# Reading a nanobody interface on an A/B barrel protein

The target is a stress-response A/B barrel domain-containing protein from the fungal group Leotiomyceta, and the sequence shown may be just one domain of it.

Target sequence: MAPIERITMFKIPNEADRDRVLEQYKVLAKTATKDGKPYITTMAFGPTIPDPRNKGFNLAVKMTFASLDDMKYYDTECDAHKALKAVVGPVKEDIVSAYFESLV

The site spans helical residues (Asp75, Thr76, Lys82, Lys85, Ala86, Gly89), loop residues (Pro90, Lys92) and a strand (Glu93, Asp94, Ile95). The binder is a nanobody, numbered sequentially along its chain rather than by an antibody scheme.

Starting nanobody: QVQLVESGGGLVQPGGSLRLSCVASGFIPDVLFNNWFRQAPGKEREFVAGVIVDNSFTYYADSVKGRFTVSRDDAKNTVYLQMNSLKPEDTGVYYCKRVRGGGRPPLWGQGTQVTVSS

This is the structural model for those sequences.
Amino acid sequence: MAPIERITMFKIPNEADRDRVLEQYKVLAKTATKDGKPYITTMAFGPTIPDPRNKGFNLAVKMTFASLDDMKYYDTECDAHKALKAVVGPVKEDIVSAYFESLV
Amino acid sequence: QVQLVESGGGLVQPGGSLRLSCVASGFIPDVLFNNWFRQAPGKEREFVAGVIVDNSFTYYADSVKGRFTVSRDDAKNTVYLQMNSLKPEDTGVYYCKRVRGGGRPPLWGQGTQVTVSS
């Protein structure tokens, strides 16, 4: 099974709200488990560095999963992700998300 | 031009129920989130409840958990807010919001008044 790379960007204009979402990502990084074990292979997230090309997307997240099944678990079953959705849902204005197998 | 229209508000006694509807006047592509907000006179607008379209994950403000339920009927382009066990503190104008992808601004309705009073 090839690893799955996932990139997500959020548009959250209120910066205090964005910072609360970033704090929830820190919680997710410590609590996301599958069968009691960490399953997100790598994770990086933070506020975007200002650049007009960001198009107002001011929070970026990168994750790696060992398989597509693990990423699907993240989307539908993971309690840590459900807690994050409840924090980001009220405040986000837009989202872009993509996942892929790396060619290198 | 697509519009969101809220309806179903009214005057109700404490402990009563109302069902709010949010209807889109036409097709809206790439809807990602449907949220309900409310605003009491002299107060900031506050989040009430929402649903993520792709997996129907629902989420609620603490003040309404267990009393309010959000749902959808995609065939009718409608999102509902079932409000049970209403309290005077639930009084306000209720707005629906639909968040779209692709850099488009969110859509808002004009609101429907809910008044909970003896």
């Amino acid at each position: 099974m090839a690893p799955i790379e996932r990139i997500t960007m959020f548009k959250i204009p209120n910066e205090a709200d964005r910072d609360r979402v970033l704090e929830q990502y820190k919680v997710l990084a410590k609590t996301a488990t599958k069968d009691g074990k960490p399953y997100i292979t790598t994770m990086a997230f933070g506020p975007t560095i200002p650049d007009p090309r960001n198009k107002g997307f001011n929070l970026a997240v990168k994750m790696t999963f060992a398989s597509l099944d693990d990423m699907k678990y993240y989307d539908t079953e993971c309690d840590a992700h459900k807690a994050l959705k409840a924090v980001v849902g009220p405040v986000k204005e837009d989202i872009v998300s993509a996942y892929f197998e790396s060619l290198v | 031009q697509v519009q969101l229209v809220e309806s179903g508000g009214g005057l109700v006694q404490p402990g009563g129920s109302l069902r709010l509807s949010c209807v889109a006047s036409g097709f809206i592509p790439d809807v990602l989130f449907n949220n309900w907000f409310r605003q009491a006179p002299g107060k900031e607008r506050e989040f009430v409840a929402g649903v993520i379209v792709d997996n129907s994950f629902t989420y609620y403000a603490d003040s309404v958990k267990g009393r309010f339920t959000v749902s959808r009927d995609d065939a009718k382009n409608t999102v509902y807010l079932q409000m049970n066990s209403l309290k005077p503190e639930d009084t306000g104008v209720y707005y629906c919001k639909r968040v779209r992808g692709g850099g488009r601004p969110p859509l808002w309705g004009q609101g429907t008044q809910v008044t909970v009073s003896s």

All structures here are computed, and every binding effect is a prediction drawn from them, not a measurement. Each mutant is made from the incumbent, the best design so far, and compared with it.

## Gly102Pro

The binder's Gly102, in CDR3, only grazes the target's Asp94. What happens when proline replaces it?

Prediction: The predicted effect is strongly negative, and the starting design stays. No reliable pose emerges. Proline restricts the backbone and lacks an amide hydrogen, either of which could spoil the loop's fit against the strand.

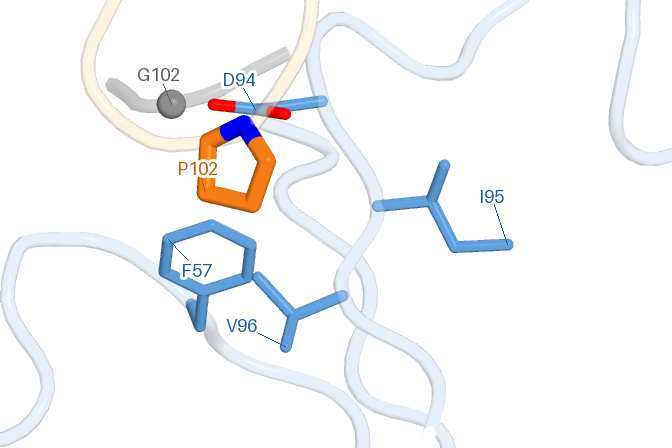
Gly102Pro overlaid on the incumbent's pose near target Asp94 and Ile95, with the old side chain gray, the new one orange and target residues blue. Only one of the repeated predictions is pictured each time, with dashes for its possible hydrogen bonds; only those that persist from model to model count as bonds in the text.

## Arg104Ser

Arg104 of CDR3 also just brushes the target's Asp94. Does trading its long, charged side chain for serine matter?

Prediction: Predicted affinity is essentially unchanged, so the incumbent stands. The backbones of Ser104 and Gly102 both gain hydrogen bonds to Asp94, yet extra bonds evidently need not mean a better design.

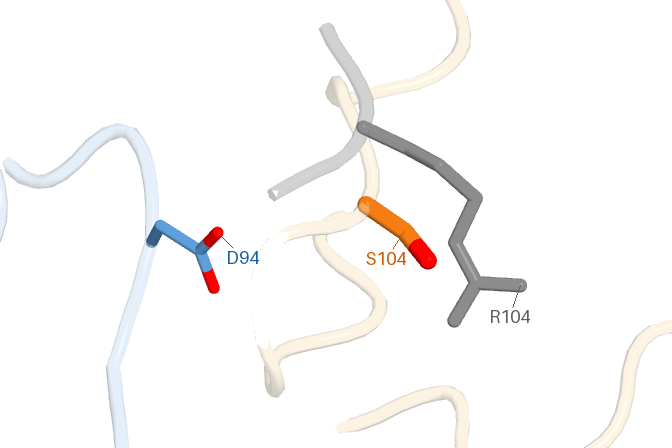
Arg104Ser beside target Asp94.

## Tyr59Ala

In CDR2, Tyr59 rests on the target's Ala86, Gly89 and Pro90. How does alanine fare there?

Prediction: Predicted affinity falls sharply, the pose becomes uncertain, and tyrosine stays. Those small target residues offer a surface suited to a flat ring, which a methyl group probably cannot cover.

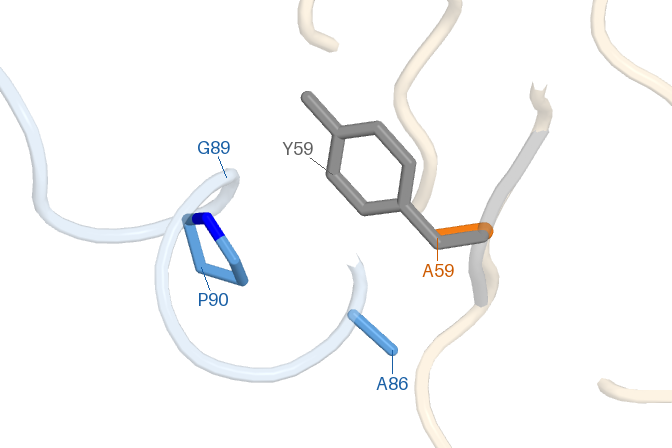
Tyr59Ala overlaid on the incumbent's pose, with target Ala86, Gly89 and Pro90.

## Gly103Thr

Gly103 in CDR3 hydrogen-bonds through its backbone to the target's Asp94. What does threonine do here?

Prediction: The mutation is computed to be highly unfavorable and is dropped. The complex has no dependable pose. Although the bond needs no side chain, adding one may crowd the target or disfavor a turn that glycine makes easily.

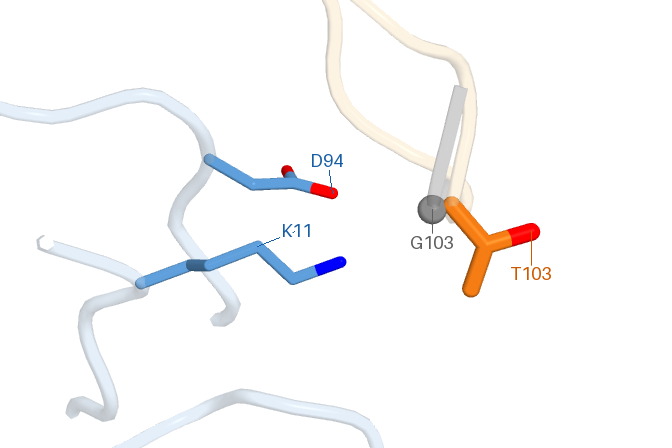
Gly103Thr overlaid on the incumbent's pose, with target Lys11 and Asp94.

## Asn55Ile

Asn55 of CDR2 hydrogen-bonds to the backbone of the target's Asp75. What follows from substituting isoleucine?

Prediction: Predicted affinity is much lower, and the incumbent remains. The mutant cannot be placed with confidence. A branched hydrocarbon may be a poor match for this polar spot, where it cannot replace the hydrogen bond.

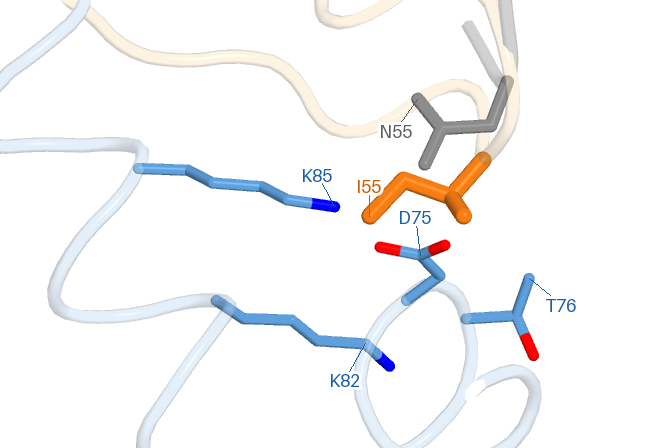
Asn55Ile among target Asp75, Thr76, Lys82 and Lys85.

## Asn35His and Phe57Leu

Asn35 in CDR1 hydrogen-bonds to the backbone of the target's Gly89, while Phe57 in CDR2 lies against the target's Lys82 and Lys85. How do histidine at 35 and leucine at 57 perform together?

Prediction: The pair has a large negative predicted effect, and neither is kept. No trustworthy pose results. Histidine might disrupt the hydrogen bond, or leucine might cover the lysines less well than a ring does, but the two cannot be separated.

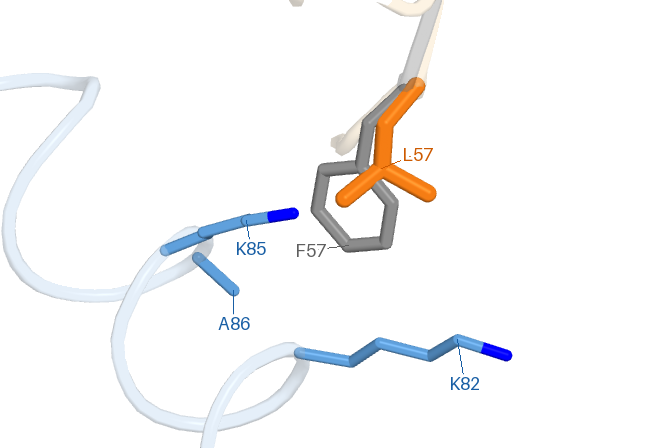
Phe57Leu overlaid on the incumbent's pose, with target Lys82, Lys85 and Ala86.

## Val99Ile

Val99 in CDR3 packs against the target's Glu93. What does isoleucine, one carbon larger, change?

Prediction: Predicted affinity rises, and this mutant becomes the incumbent. Ile99 now lies against Lys92, while the backbone of Gly102 gains hydrogen bonds to Asp94 and to the backbone of Ile95. The longer side chain plausibly reaches the lysine's hydrocarbon stem and helps seat the loop along the strand.

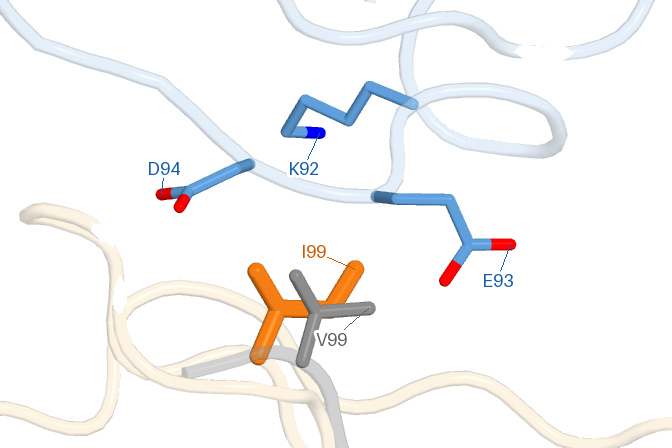
Val99Ile beside target Lys92, Glu93 and Asp94.

## Asn55His and Arg100Leu

Asn55 bonds to the backbone of the target's Asp75, whereas Arg100 in CDR3 makes no lasting target contact. What comes of histidine at 55 with leucine at 100?

Prediction: The combination is computed to be favorable, and both mutations join Ile99 in the incumbent. His55 packs against Asp75 and Thr76, Leu100 has no steady contact either, and Ile99 regains Glu93. Histidine, flat and polar, may suit this spot as isoleucine does not, but Leu100 could act through loop shape or charge, so neither earns sole credit.

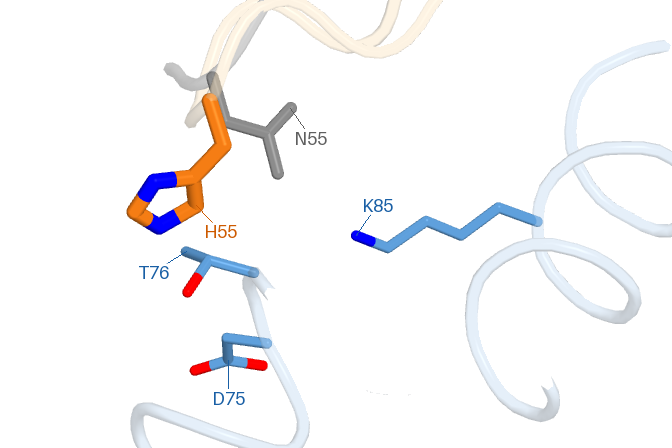
Asn55His with target Asp75, Thr76 and Lys85.

## Phe33Leu

Phe33 in CDR1 sits against the target's Gly89 and Lys92. How does leucine compare with the aromatic ring?

Prediction: Predicted affinity is higher, and Leu33 is carried forward. It touches the same two residues, while His55 loses Asp75 and Gly102 loses its bond to Ile95. The contacts do not explain the gain, though the smaller side chain may simply fit more comfortably.

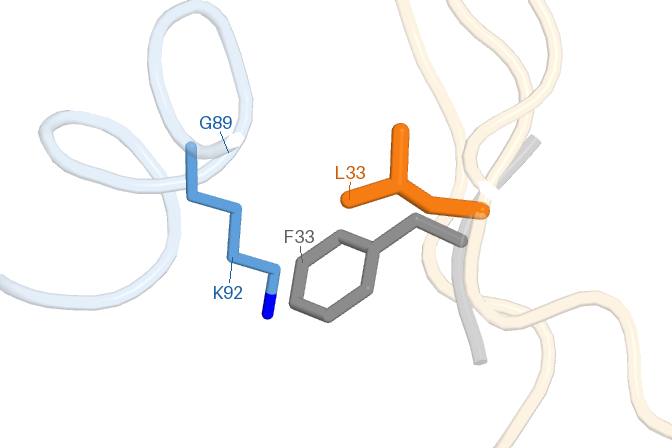
Phe33Leu against target Gly89 and Lys92.

## Tyr59Trp

The binder's Tyr59 still covers the target's Ala86, Gly89 and Pro90. What about tryptophan, a larger aromatic?

Prediction: Predicted affinity drops steeply, so tyrosine is retained. With no convincing pose to inspect, one inference is that the double ring is too broad for the space.

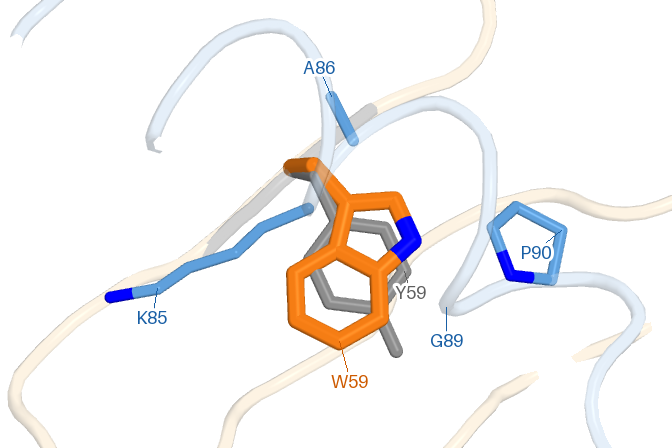
Tyr59Trp overlaid on the incumbent's pose, with target Lys85, Ala86, Gly89 and Pro90.

## Gly103Ile

Gly103 keeps its backbone bond to the target's Asp94. How does nonpolar isoleucine behave in its place?

Prediction: This is computed to be very unfavorable, and glycine stays. The pose is again unresolved. Threonine and isoleucine differ in polarity but both branch next to the backbone, suggesting a problem of space or loop geometry.

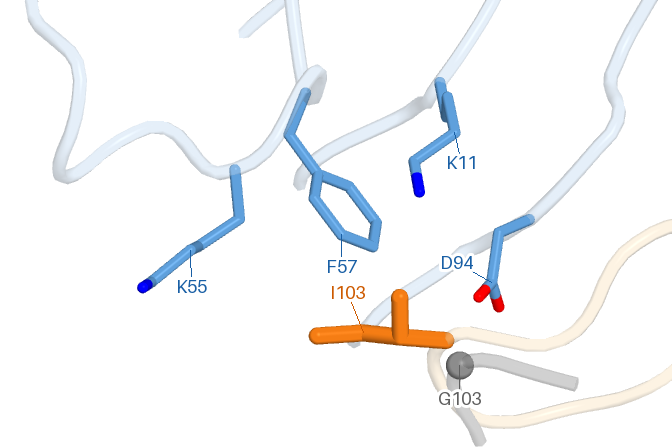
Gly103Ile overlaid on the incumbent's pose, with target Lys11, Lys55, Phe57 and Asp94.

## Tyr59Val

Return to the binder's Tyr59, on the target's Ala86, Gly89 and Pro90. What is the effect of compact, hydrophobic valine?

Prediction: The predicted effect is heavily negative, and the incumbent holds. The mutant finds no well-defined pose. Valine, like alanine, is probably too short to span the patch.

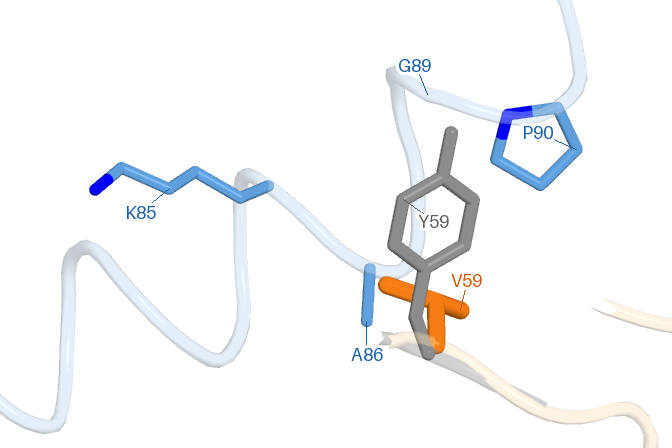
Tyr59Val overlaid on the incumbent's pose, with target Lys85, Ala86, Gly89 and Pro90.

## Tyr59Ile

Isoleucine reaches further than valine. How does it do in place of Tyr59, against the same three target residues?

Prediction: Predicted affinity is far lower than with tyrosine, which remains. No credible placement appears. Hydrophobicity alone seems insufficient, perhaps because a branched chain cannot lie flat as a ring does.

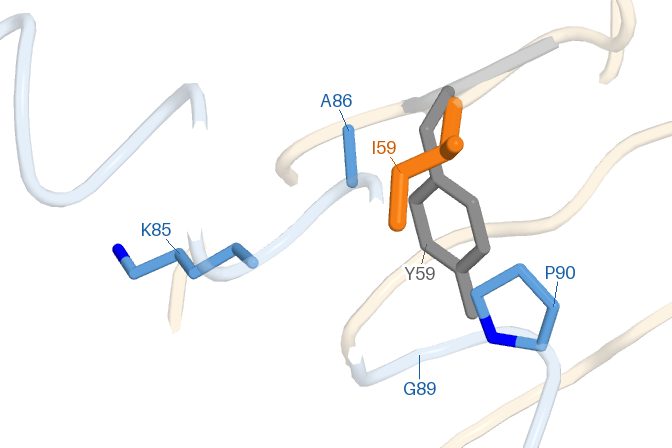
Tyr59Ile overlaid on the incumbent's pose, with target Lys85, Ala86, Gly89 and Pro90.

## Phe57Tyr and Gly103Asn

The binder's Phe57 leans on the target's Lys82 and Lys85, and its Gly103 bonds to Asp94. What happens with tyrosine at 57 and asparagine at 103?

Prediction: Together they are computed to be strongly unfavorable, and both are discarded. The binding mode is uncertain. The other Gly103 mutants make asparagine the likelier cause, but tyrosine's added hydroxyl is not tested alone.

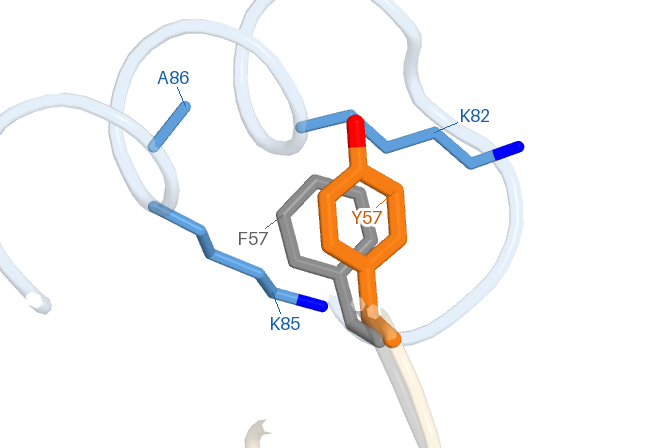
Phe57Tyr overlaid on the incumbent's pose, with target Lys82, Lys85 and Ala86.

## Gly101Arg

Gly101 in CDR3 makes only glancing contact with the target's Asp94. What does a positively charged arginine bring?

Prediction: Predicted affinity falls a long way, and the mutation is not adopted. No pose is well supported. Any attraction to the aspartate may be outweighed by added bulk or the loss of glycine's flexibility.

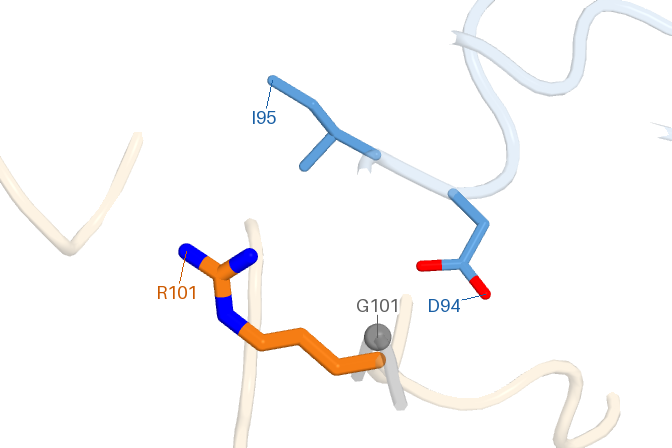
Gly101Arg near target Asp94 and Ile95.

## Tyr59His

Histidine offers a smaller, more polar ring than the binder's Tyr59. How does it fare on the target's Ala86, Gly89 and Pro90?

Prediction: The predicted effect is large and negative, leaving the incumbent in place. The pose is unreliable. Alongside the other replacements, this suggests that the patch needs tyrosine's particular size and shape, and possibly its hydroxyl.

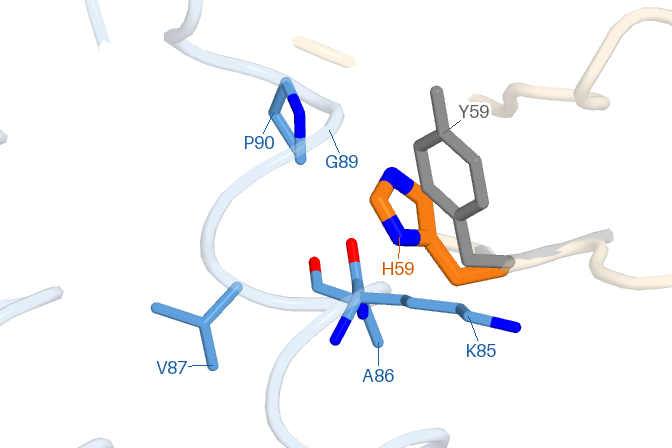
Tyr59His overlaid on the incumbent's pose, with target Ala86, Gly89 and Pro90 among the residues drawn.

## Asn35Ser and Gly101Thr

The binder's Asn35 bonds to the backbone of the target's Gly89, and its Gly101 skims Asp94. What results from serine at 35 and threonine at 101?

Prediction: Predicted affinity is greatly reduced, and neither mutation is taken up. No clear pose forms. Serine may be too short for the hydrogen bond, or threonine may stiffen the loop, and either could suffice.

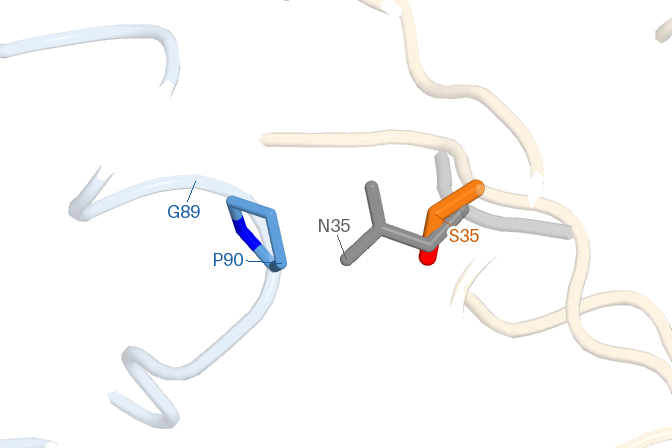
Asn35Ser overlaid on the incumbent's pose, with target Gly89 and Pro90.

## Asn35Phe

Here the binder's Asn35, partner to the backbone of the target's Gly89, changes alone. What does phenylalanine do?

Prediction: The mutation is computed to be severely unfavorable, so asparagine stays. The model settles on no firm pose. Phenylalanine adds bulk and cannot make the hydrogen bond. Since the mutants containing histidine or serine also fare badly, asparagine's length and polarity may both matter.

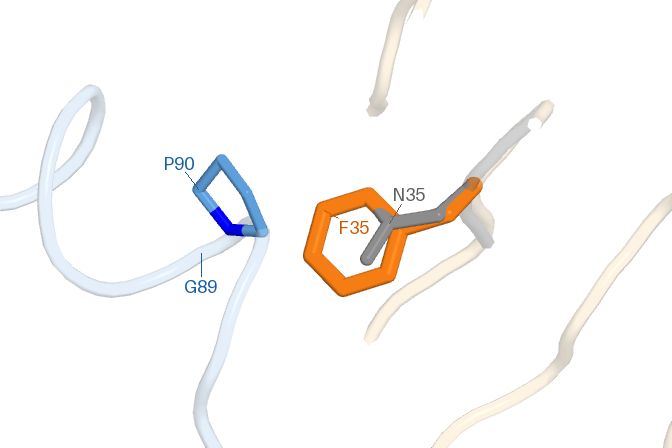
Asn35Phe overlaid on the incumbent's pose, with target Gly89 and Pro90.

## What this target wants

The best design overall carries Phe33Leu, Asn55His, Val99Ile and Arg100Leu. Its predicted affinity is far higher than the starting design's, and its interface is modeled with confidence.

Final nanobody: QVQLVESGGGLVQPGGSLRLSCVASGFIPDVLLNNWFRQAPGKEREFVAGVIVDHSFTYYADSVKGRFTVSRDDAKNTVYLQMNSLKPEDTGVYYCKRILGGGRPPLWGQGTQVTVSS

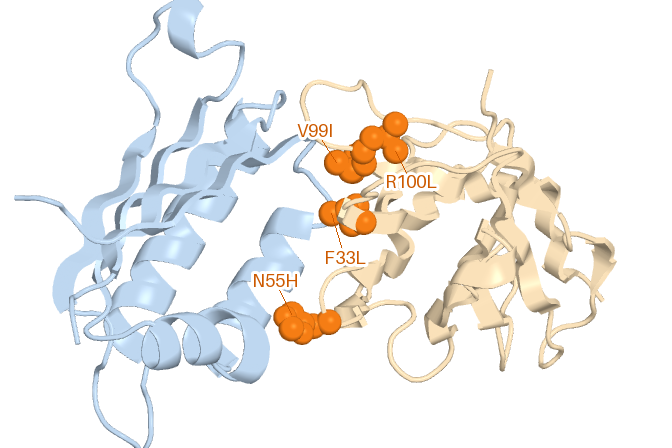
The whole final complex, with the target pale blue, the binder pale orange and side chains that differ from the start as orange spheres.

Around the target's Ala86, Gly89 and Pro90, the predictions favor tyrosine at binder position 59, asparagine at 35 for the backbone hydrogen bond, and leucine over phenylalanine at 33. The binder's Phe57 and Ile52 cover the helical lysines, and framework Phe47 meets Pro90, though none is tested alone. Histidine at 55 rests on the target's Thr76, but is favored only as tested, together with Leu100.

Along the strand, the predictions favor isoleucine at 99 and glycines at 101 to 103, with the backbones of 102 and 103 bonding to the target's Asp94. The target's Glu93 packs against the binder's Ile99 and Pro106 and forms a salt bridge with its Lys97.

The changes to avoid, by these predictions, are larger or stiffer residues in the glycine run, isoleucine at 55, phenylalanine at 35, and aliphatic side chains, histidine or tryptophan at 59.